# Minibinder variants against bacterial 4-hydroxy-4-methyl-2-oxoglutarate aldolase

Target aldolase sequence: MSFSTPDLSDENPEARALSPILKNLGGKKVFWGKIETLQCPDDNSFVKELFNSEGEGKVLVVDAKGISSVALLGDMIAEAGVKNNWSGIVINGYVRDIDILSKLNIGVQALGTMPVRSEKRNQGQVGIDVSFGGLTFSSGDYVYADNNGLLLSKKELILS

Starting binder sequence: MLEEKVRELVDELWASGKFANKVSPFKHVVVHRLKKLGISFTEEEVEALVRERLEELLAEARR

Predicted complex (target, then binder):
């Protein structure tokens, strides 16, 4: 099933749009799912751990609080997300390996690109509410994303 | 054997203080670690065991 966020927005006034701060960088340009949340510093340990777990078509929402000193996602972790059935990832932060990410069958929205690798110090908080771009994301909410942006809904929307 | 290991992993994650008190964040990590340990499971079994142990821990914390 495919959709467009403009159509979903027109049909679902309760769905809220994220401020237009993210770029749509992955090879899967249209993606959606129930979300799992993560807040992390300049440390992608839990991004790696979660993307190496079964995703069940979910979207991982990562609040790195806009940290631009390192990338939180690269090709190897994104490939693990594809293998483990993650629909996509939405990052208030930066990614790398864009030439590879843009060809993978996974959604990626992020602030932009940064070539420097993050460290892995097992830092982060999994499943807590995260807030950025004017929205608060809770584990179990739903997101819908495409080239127009991202919509957040507390319930699964009907896709025709 | 599965039940005992799941309970140990949930206790470890709980003690870390890094997980919201919801089944989903715990289940993701427990499933991944069971795979790394080579332990057989179904997603339904693990979810139920995680839920059960988390409910016990929450009840203990309220006392």
């Amino acid at each position: 099933m495919s959709f467009s966020t403009p159509d979903l927005s027109d049909e679902n006034p309760e769905a809220r749009a994220l401020s237009p701060i993210l770029k749509n960088l992955g090879g899967k340009k249209v993606f959606w799912g129930k979300i799992e949340t993560l807040q992390c510093p300049d440390d992608n340990s839990f991004v790696k751990e979660l993307f190496n777990s079964e995703g069940e078509g979910k979207v991982l929402v990562v609040d790195a609080k806009g940290i631009s000193s390192v990338a939180l996602l690269g090709d190897m972790i994104a490939e693990a997300g594809v293998k483990n059935n993650w629909s996509g990832i939405v990052i208030n932060g930066y990614v790398r390996d864009i030439d590879i990410l843009s060809k993978l069958n996974i959604g990626v929205q992020a602030l932009g690109t940064m070539p420097v690798r993050s460290e892995k110090r097992n830092q982060g908080q999994v499943g807590i509410d995260v807030s950025f771009g004017g929205l608060t994301f809770s584990s179990g909410d739903y997101v819908y994303a495409d080239n127009n942006g991202l919509l957040l809904s507390k319930k699964e929307l009907i896709l025709s | 054997m599965l039940e005992e290991k799941v309970r140990e992993l949930v206790d470890e994650l709980w003690a870390s203080g890094k997980f919201a008190n919801k089944v989903s964040p715990f289940k993701h990590v427990v499933v991944h670690r069971l795979k790394k340990l080579g332990i057989s499971f179904t997603e339904e079994e693990v979810e139920a065991l995680v839920r059960e142990r988390l409910e016990e821990l929450l009840a203990e914390a309220r006392r």

The site on the target includes a helix bearing F46, E49, L50 and N52, the following loop with S53, E54, E56 and K58, and a second loop running from N122 to I128. Target residues E36, on a strand, and W86 also contribute. The 63-residue binder meets this surface mainly through its loop at positions 17 to 20 and its helix 2, with helix 3 close by.

All structures and changes in binding described here come from computation, not from measurement. Each trial is made from, and compared with, the best design so far, called the template.

## Helix 2 and the loop before it

Trial 1 makes the replacement V31Q in binder helix 2, where the valine has no lasting contact with the target. The short version for V31Q: better predicted binding. The glutamine only grazes target E54, so the contacts explain little, though a polar side chain may suit this polar edge of the site. V31Q is carried into the template.

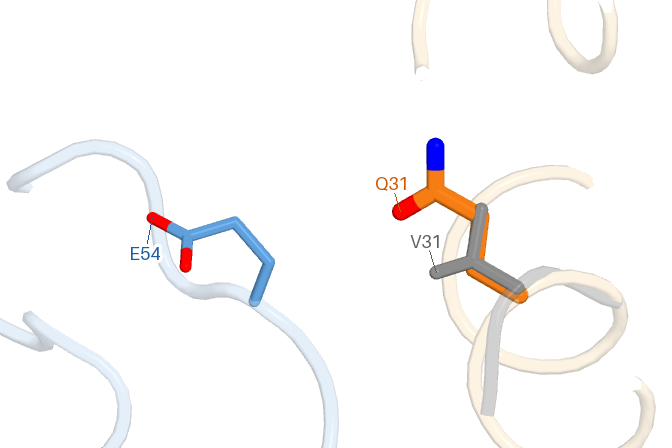
V31Q beside target E54, with the old side chain in gray, the new one in orange and target residues in blue. These views use one predicted model apiece and draw its polar contacts as dashes; the description keeps to bonds found in a majority of the models.

Trial 2, K27N, replaces a helix 2 lysine that forms a salt bridge with target E56. On the matter of K27N, predicted binding is essentially unaffected. The asparagine finds no regular partner, which suggests that the salt bridge is worth little here. The template keeps K27.

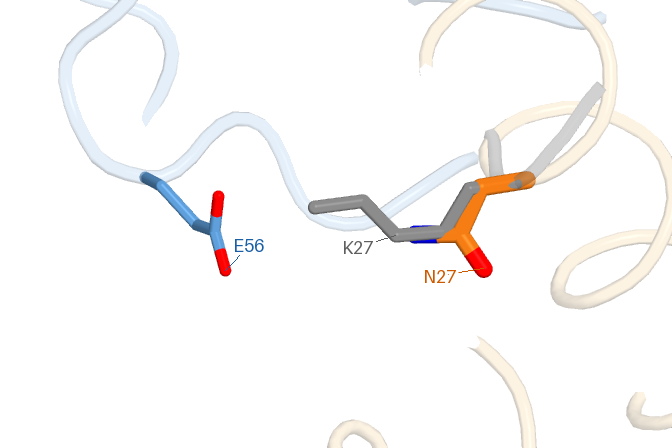
K27N shown with target E56.

Trial 3 puts V29Q into helix 2, where the valine rests against target E49. The V29Q variant is expected to bind far less strongly. It cannot be placed reliably on the target, so its contacts are unknown. A longer, polar side chain may fit poorly in the space of a compact hydrophobic one.

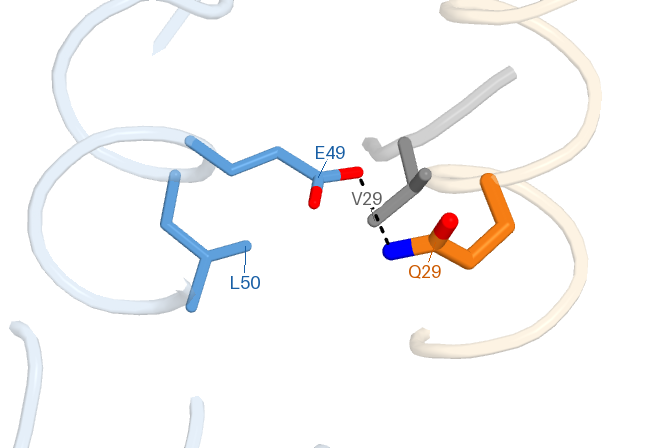
V29Q shown with target E49 and L50.

Trial 4 is H28F. This helix 2 histidine lies against target L50, K58 and W86, and hydrogen-bonds to S53, K58 and the backbone of E54. In short, computed binding is much worse. No dependable arrangement of the complex emerges. Phenylalanine cannot make the histidine's side-chain hydrogen bonds, and its larger rigid ring may not fit the pocket.

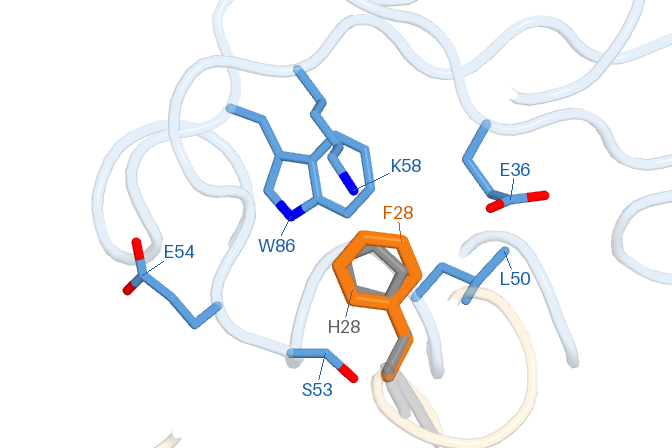
H28F among target E36, L50, S53, E54, K58 and W86.

Trial 5, A20N, moves to the binder loop. The alanine forms a backbone-to-backbone hydrogen bond with target V126 and nestles against G127 and I128. As for A20N, modelled binding suffers heavily. The asparagine keeps the backbone bond and adds a hydrogen bond to the backbone of target G127, but loses touch with I128. New contacts also appear elsewhere, including one from binder K22 to the backbone of target S139. Close fit at this spot may count for more than added polar contacts.

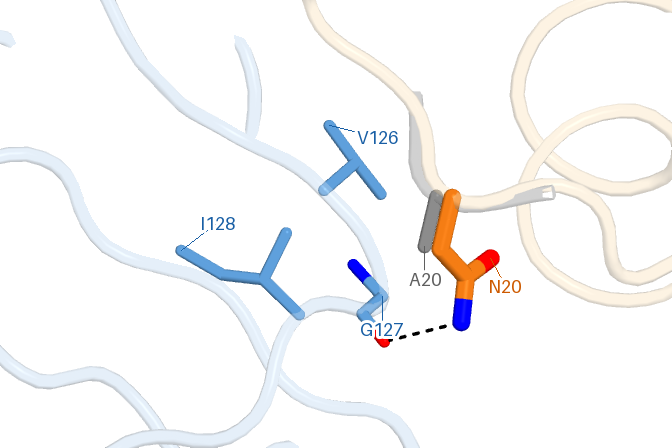
A20N beside target V126, G127 and I128.

Trial 6 makes K18Y in the same loop. The lysine leans on target F46, hydrogen-bonds to the backbone of N122 and pairs its own backbone with that of V126. The K18Y variant is predicted to bind much more weakly. Tyrosine retains the contacts with target F46 and V126 but not the bond to N122, so the lysine's flexible reach and terminal amine may be what matters. Binder H32 also shifts its hydrogen bond from target E49 to the backbone of N52.

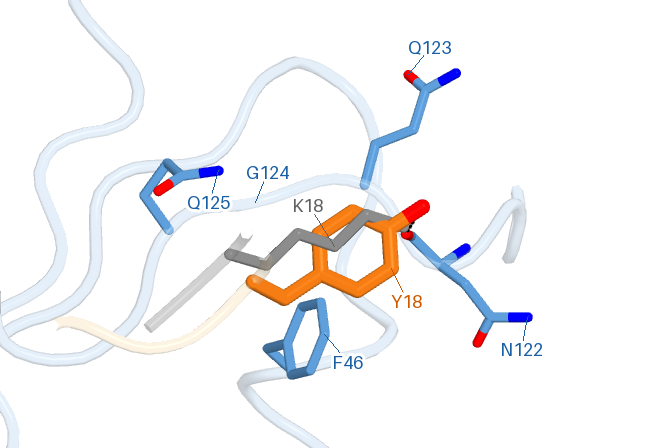
K18Y with target F46, N122, Q123, G124 and Q125.

## The target's L50 and W86 pocket and its surroundings

Trial 7 combines H28L with E43R. Binder H28 occupies the pocket formed by target L50, K58 and W86, while binder E43, in helix 3, sits near the like charge of target E56. The short version for the pair: better binding is expected.

The leucine fits against target E36, L50, S53, K58 and W86, and its backbone hydrogen-bonds to S53. The arginine forms salt bridges with target E54 and E56. Hydrogen bonds from binder S24 to target K58 and from binder H32 to target E49 disappear. Hydrophobic filling of the pocket and relief of charge repulsion are both plausible causes, and this trial cannot separate them. Both replacements join V31Q in the template.

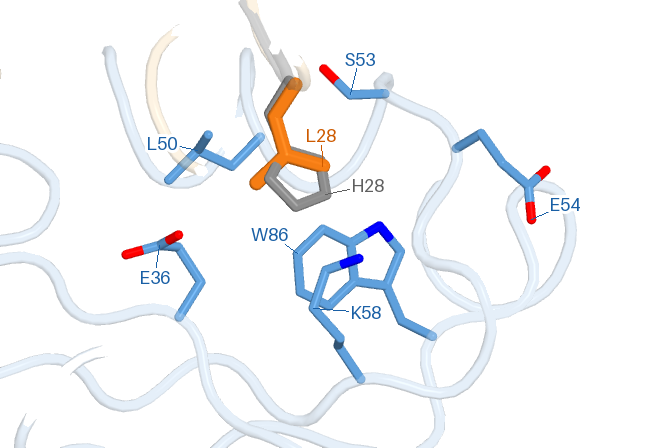
H28L among target E36, L50, S53, E54, K58 and W86.

Trial 8, H32D, replaces a helix 2 histidine that lies across target E49, N52 and S53. On the matter of H32D, binding is predicted to suffer. The aspartate touches only target S53, and a new salt bridge between binder K22 and target D129 does not appear to compensate. The likely costs are a smaller contact surface and a negative charge near target E49.

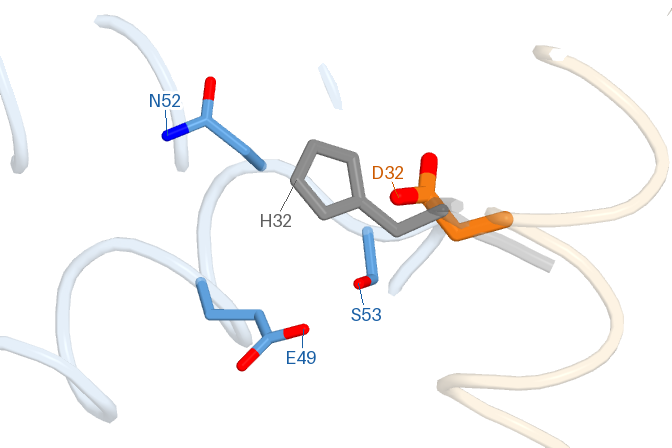
H32D beside target E49, N52 and S53.

Trial 9 makes P25H near the start of helix 2, where the proline sits against target E36, V126 and G127. The P25H variant is expected to bind far less strongly. Its position on the target is uncertain. Proline is compact and restrains the backbone, and histidine may disturb either the fit or the shape of the helix's first turn.

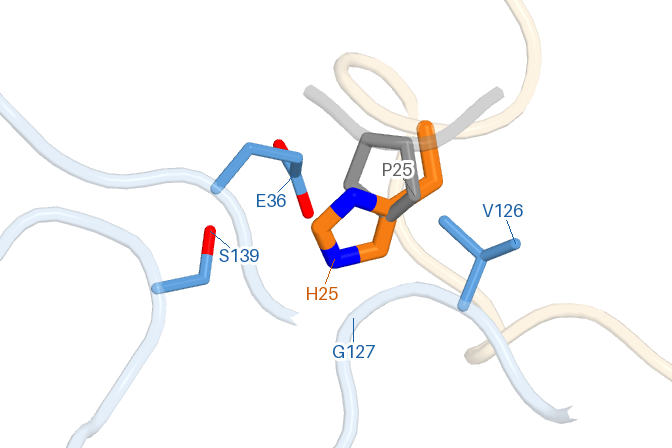
P25H with target E36, V126, G127 and S139.

Trial 10, L28N, replaces the leucine that contacts target E36, L50, S53, K58 and W86. In brief, L28N gives much worse modelled binding. The asparagine hydrogen-bonds to target S53 and the backbone of E54 but gives up the close packing. Since the two side chains are similar in size, the pocket seems to need nonpolar contact more than hydrogen bonds.

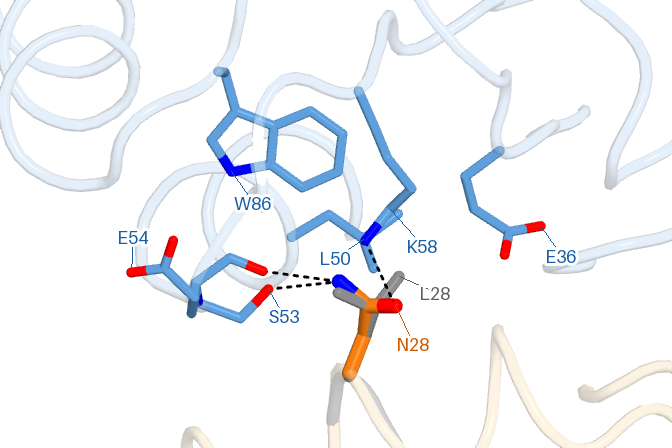
L28N among target E36, L50, S53, E54, K58 and W86.

Trial 11, P25Y, returns to the proline that meets target E36, V126 and G127. With P25Y, predicted binding suffers severely. The variant has no well-defined placement from which to read contacts. Taken with P25H, this suggests that a large aromatic ring cannot stand in for proline here.

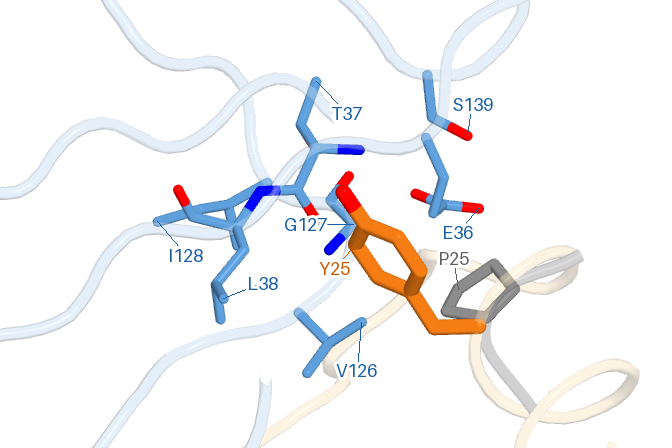
P25Y laid onto the template's pose, with target E36, T37, L38, V126, G127, I128 and S139.

## The target's F46 and V126 surface and its acidic rim

Trial 12 makes F19M in the binder loop, where the phenylalanine touches target F46 and V126. The F19M variant is predicted to bind more strongly. Methionine keeps only the contact with target V126. Along helix 2, binder H32 regains its hydrogen bond to target E49 and binder K35 gains one to the backbone of target N52, while binder L28 and V29 cease to press against target S53 and E49, respectively. A flexible side chain may let the helix settle differently, although the contacts give no clear explanation. F19M enters the template.

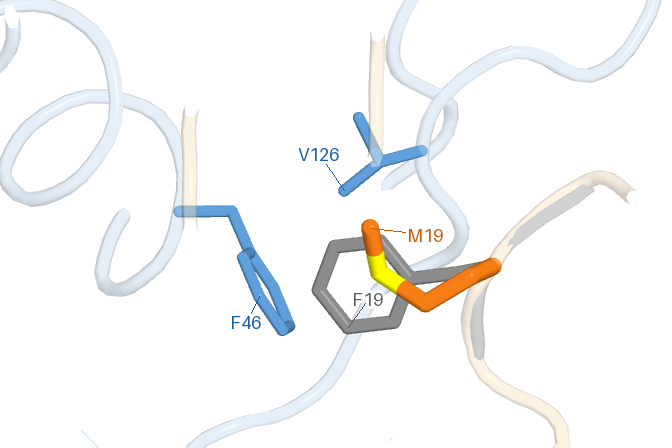
F19M beside target F46 and V126.

Trial 13, K27Y, again replaces the lysine paired with target E56. The short version for K27Y: worse predicted binding. The tyrosine only brushes target E56, while binder Q31 picks up contacts with target S53 and E54. Asparagine gave up the same salt bridge at no apparent cost on an earlier template, so the ring's bulk is the more likely problem.

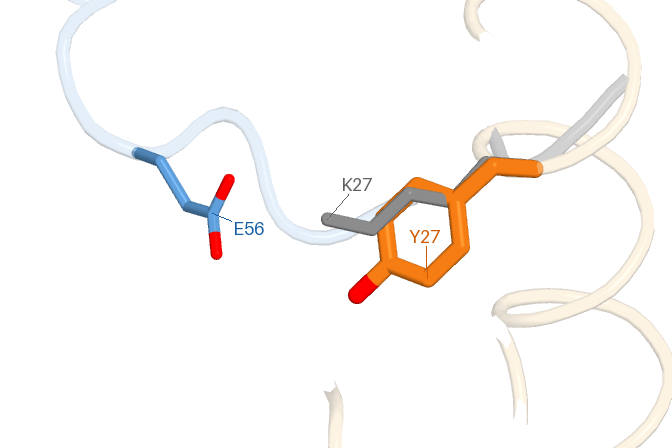
K27Y shown with target E56.

Trial 14 is R43I in helix 3. In the current template, the arginine lies along target E54 and E56 and forms a salt bridge with the latter. As for R43I, computed binding is about the same. Isoleucine touches only target E54 and carries no charge, which suggests that this salt bridge is also dispensable. The template keeps R43.

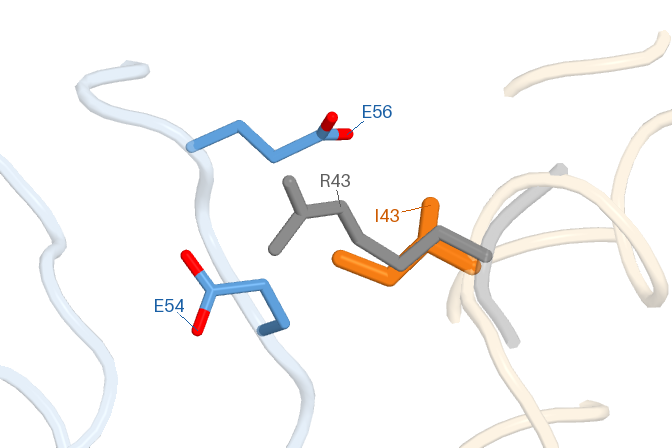
R43I beside target E54 and E56.

Trial 15, A20G, removes the loop methyl group that meets target G127 and I128. The A20G variant is expected to bind much less strongly. The backbone bond to target V126 survives, but contact with G127 and I128 is gone, as is that between binder L28 and target K58. As with A20N, losing the fit against target I128 may be costly, and glycine may also loosen the loop.

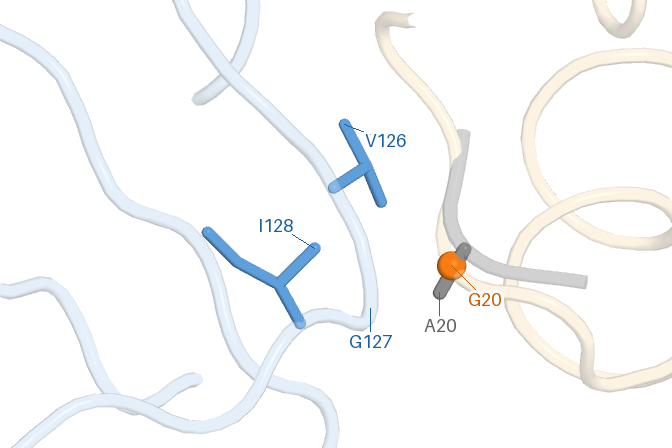
A20G beside target V126, G127 and I128.

Trial 16 pairs K18A with L28G. The lysine contacts target F46, N122 and V126, and the leucine fills the pocket lined by target E36, L50, K58 and W86. In short, the pair gives far worse predicted binding. The alanine loses the bond to target N122, and the glycine leaves the pocket empty, with only a faint touch on target S53. Binder H32 and K35 lose their hydrogen bonds to the target too. Either replacement could be responsible, and glycine may additionally destabilize helix 2.

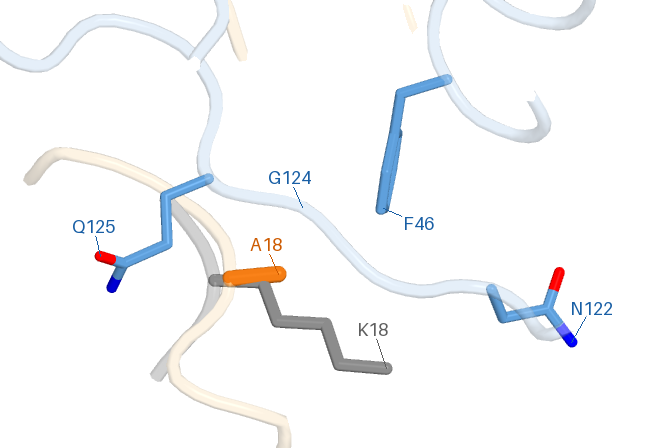
K18A with target F46, N122, G124 and Q125.

Trial 17 combines A20M and S24N. The alanine sits against target G127 and I128, while the serine, in helix 2, hydrogen-bonds to target E36. On the matter of this pair, binding is expected to suffer greatly. Methionine preserves the alanine's contacts, whereas the asparagine loses the hydrogen bond and only skims target E36 and K58. The cause could be that lost bond, crowding by the methionine, or both.

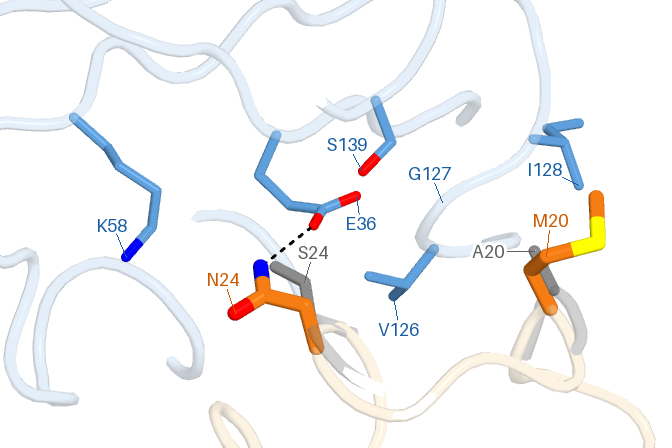
A20M and S24N with target E36, K58, V126, G127, I128 and S139.

Trial 18, R33L, replaces the helix 2 arginine that forms a salt bridge with target E49. The R33L variant is predicted to bind far more weakly. The modelled complex is too uncertain to assign contacts. Leucine has neither the charge nor the reach of arginine, so this ion pair may help hold the helix in place.

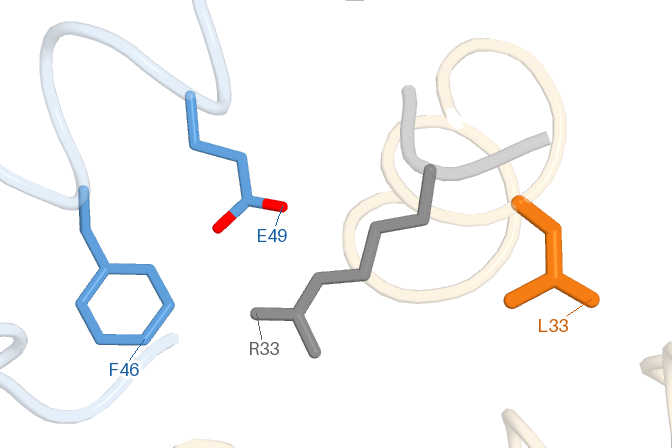
R33L laid onto the template's pose, with target F46 and E49.

Trial 19, R43K, changes the helix 3 arginine that contacts target E54 and E56. The short version for R43K: worse binding is expected. Lysine keeps the salt bridge and close contact with target E56 but no longer touches E54. Arginine and isoleucine both reach target E54, so that contact may matter more than positive charge.

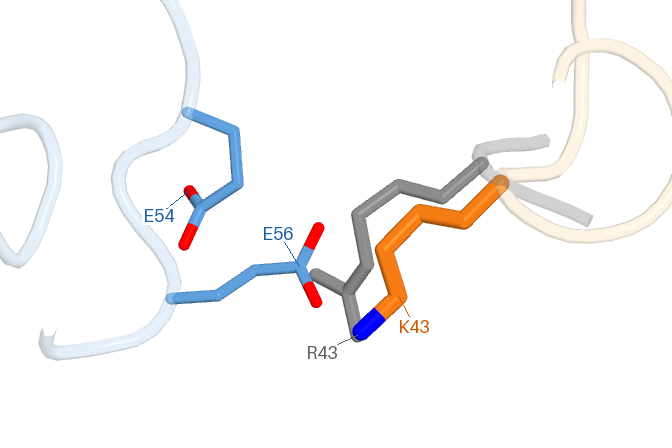
R43K beside target E54 and E56.

## The whole interface

The best design is the template from trial 12, which carries F19M, H28L, V31Q and E43R. It is predicted to bind far better than the starting design, and its interface is modelled with confidence.

Final binder sequence: MLEEKVRELVDELWASGKMANKVSPFKLVVQHRLKKLGISFTREEVEALVRERLEELLAEARR

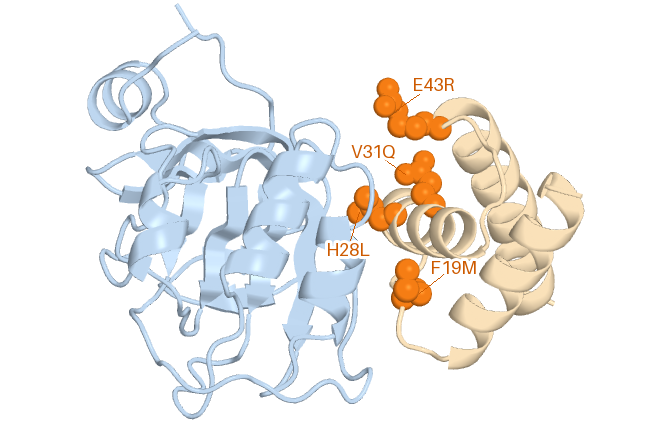
The final complex, with the target in pale blue, the binder in pale orange and side chains that differ from the start as orange spheres.

The predictions favor a binder loop that pairs its backbone with target V126. Within that loop they favor lysine at 18 to reach the backbone of target N122, methionine over phenylalanine at 19, and alanine at 20 to fit against target G127 and I128. In binder helix 2, they favor proline at 25, leucine at 28 for the target's L50 and W86 pocket, and histidine at 32 and arginine at 33 facing target E49. Valine at binder position 29 is preferred to glutamine, while the reverse holds at 31. Binder S24 seems worth keeping, though it is never replaced alone.

The binder positions facing target E54 and E56 allow more choice: lysine or asparagine at 27, and arginine or isoleucine ahead of lysine at 43. The predictions argue against large aromatic rings at binder positions 18, 25, 27 and 28, asparagine at 20 or 28, glycine at 20, aspartate at 32, and trading the arginine at 33 for leucine.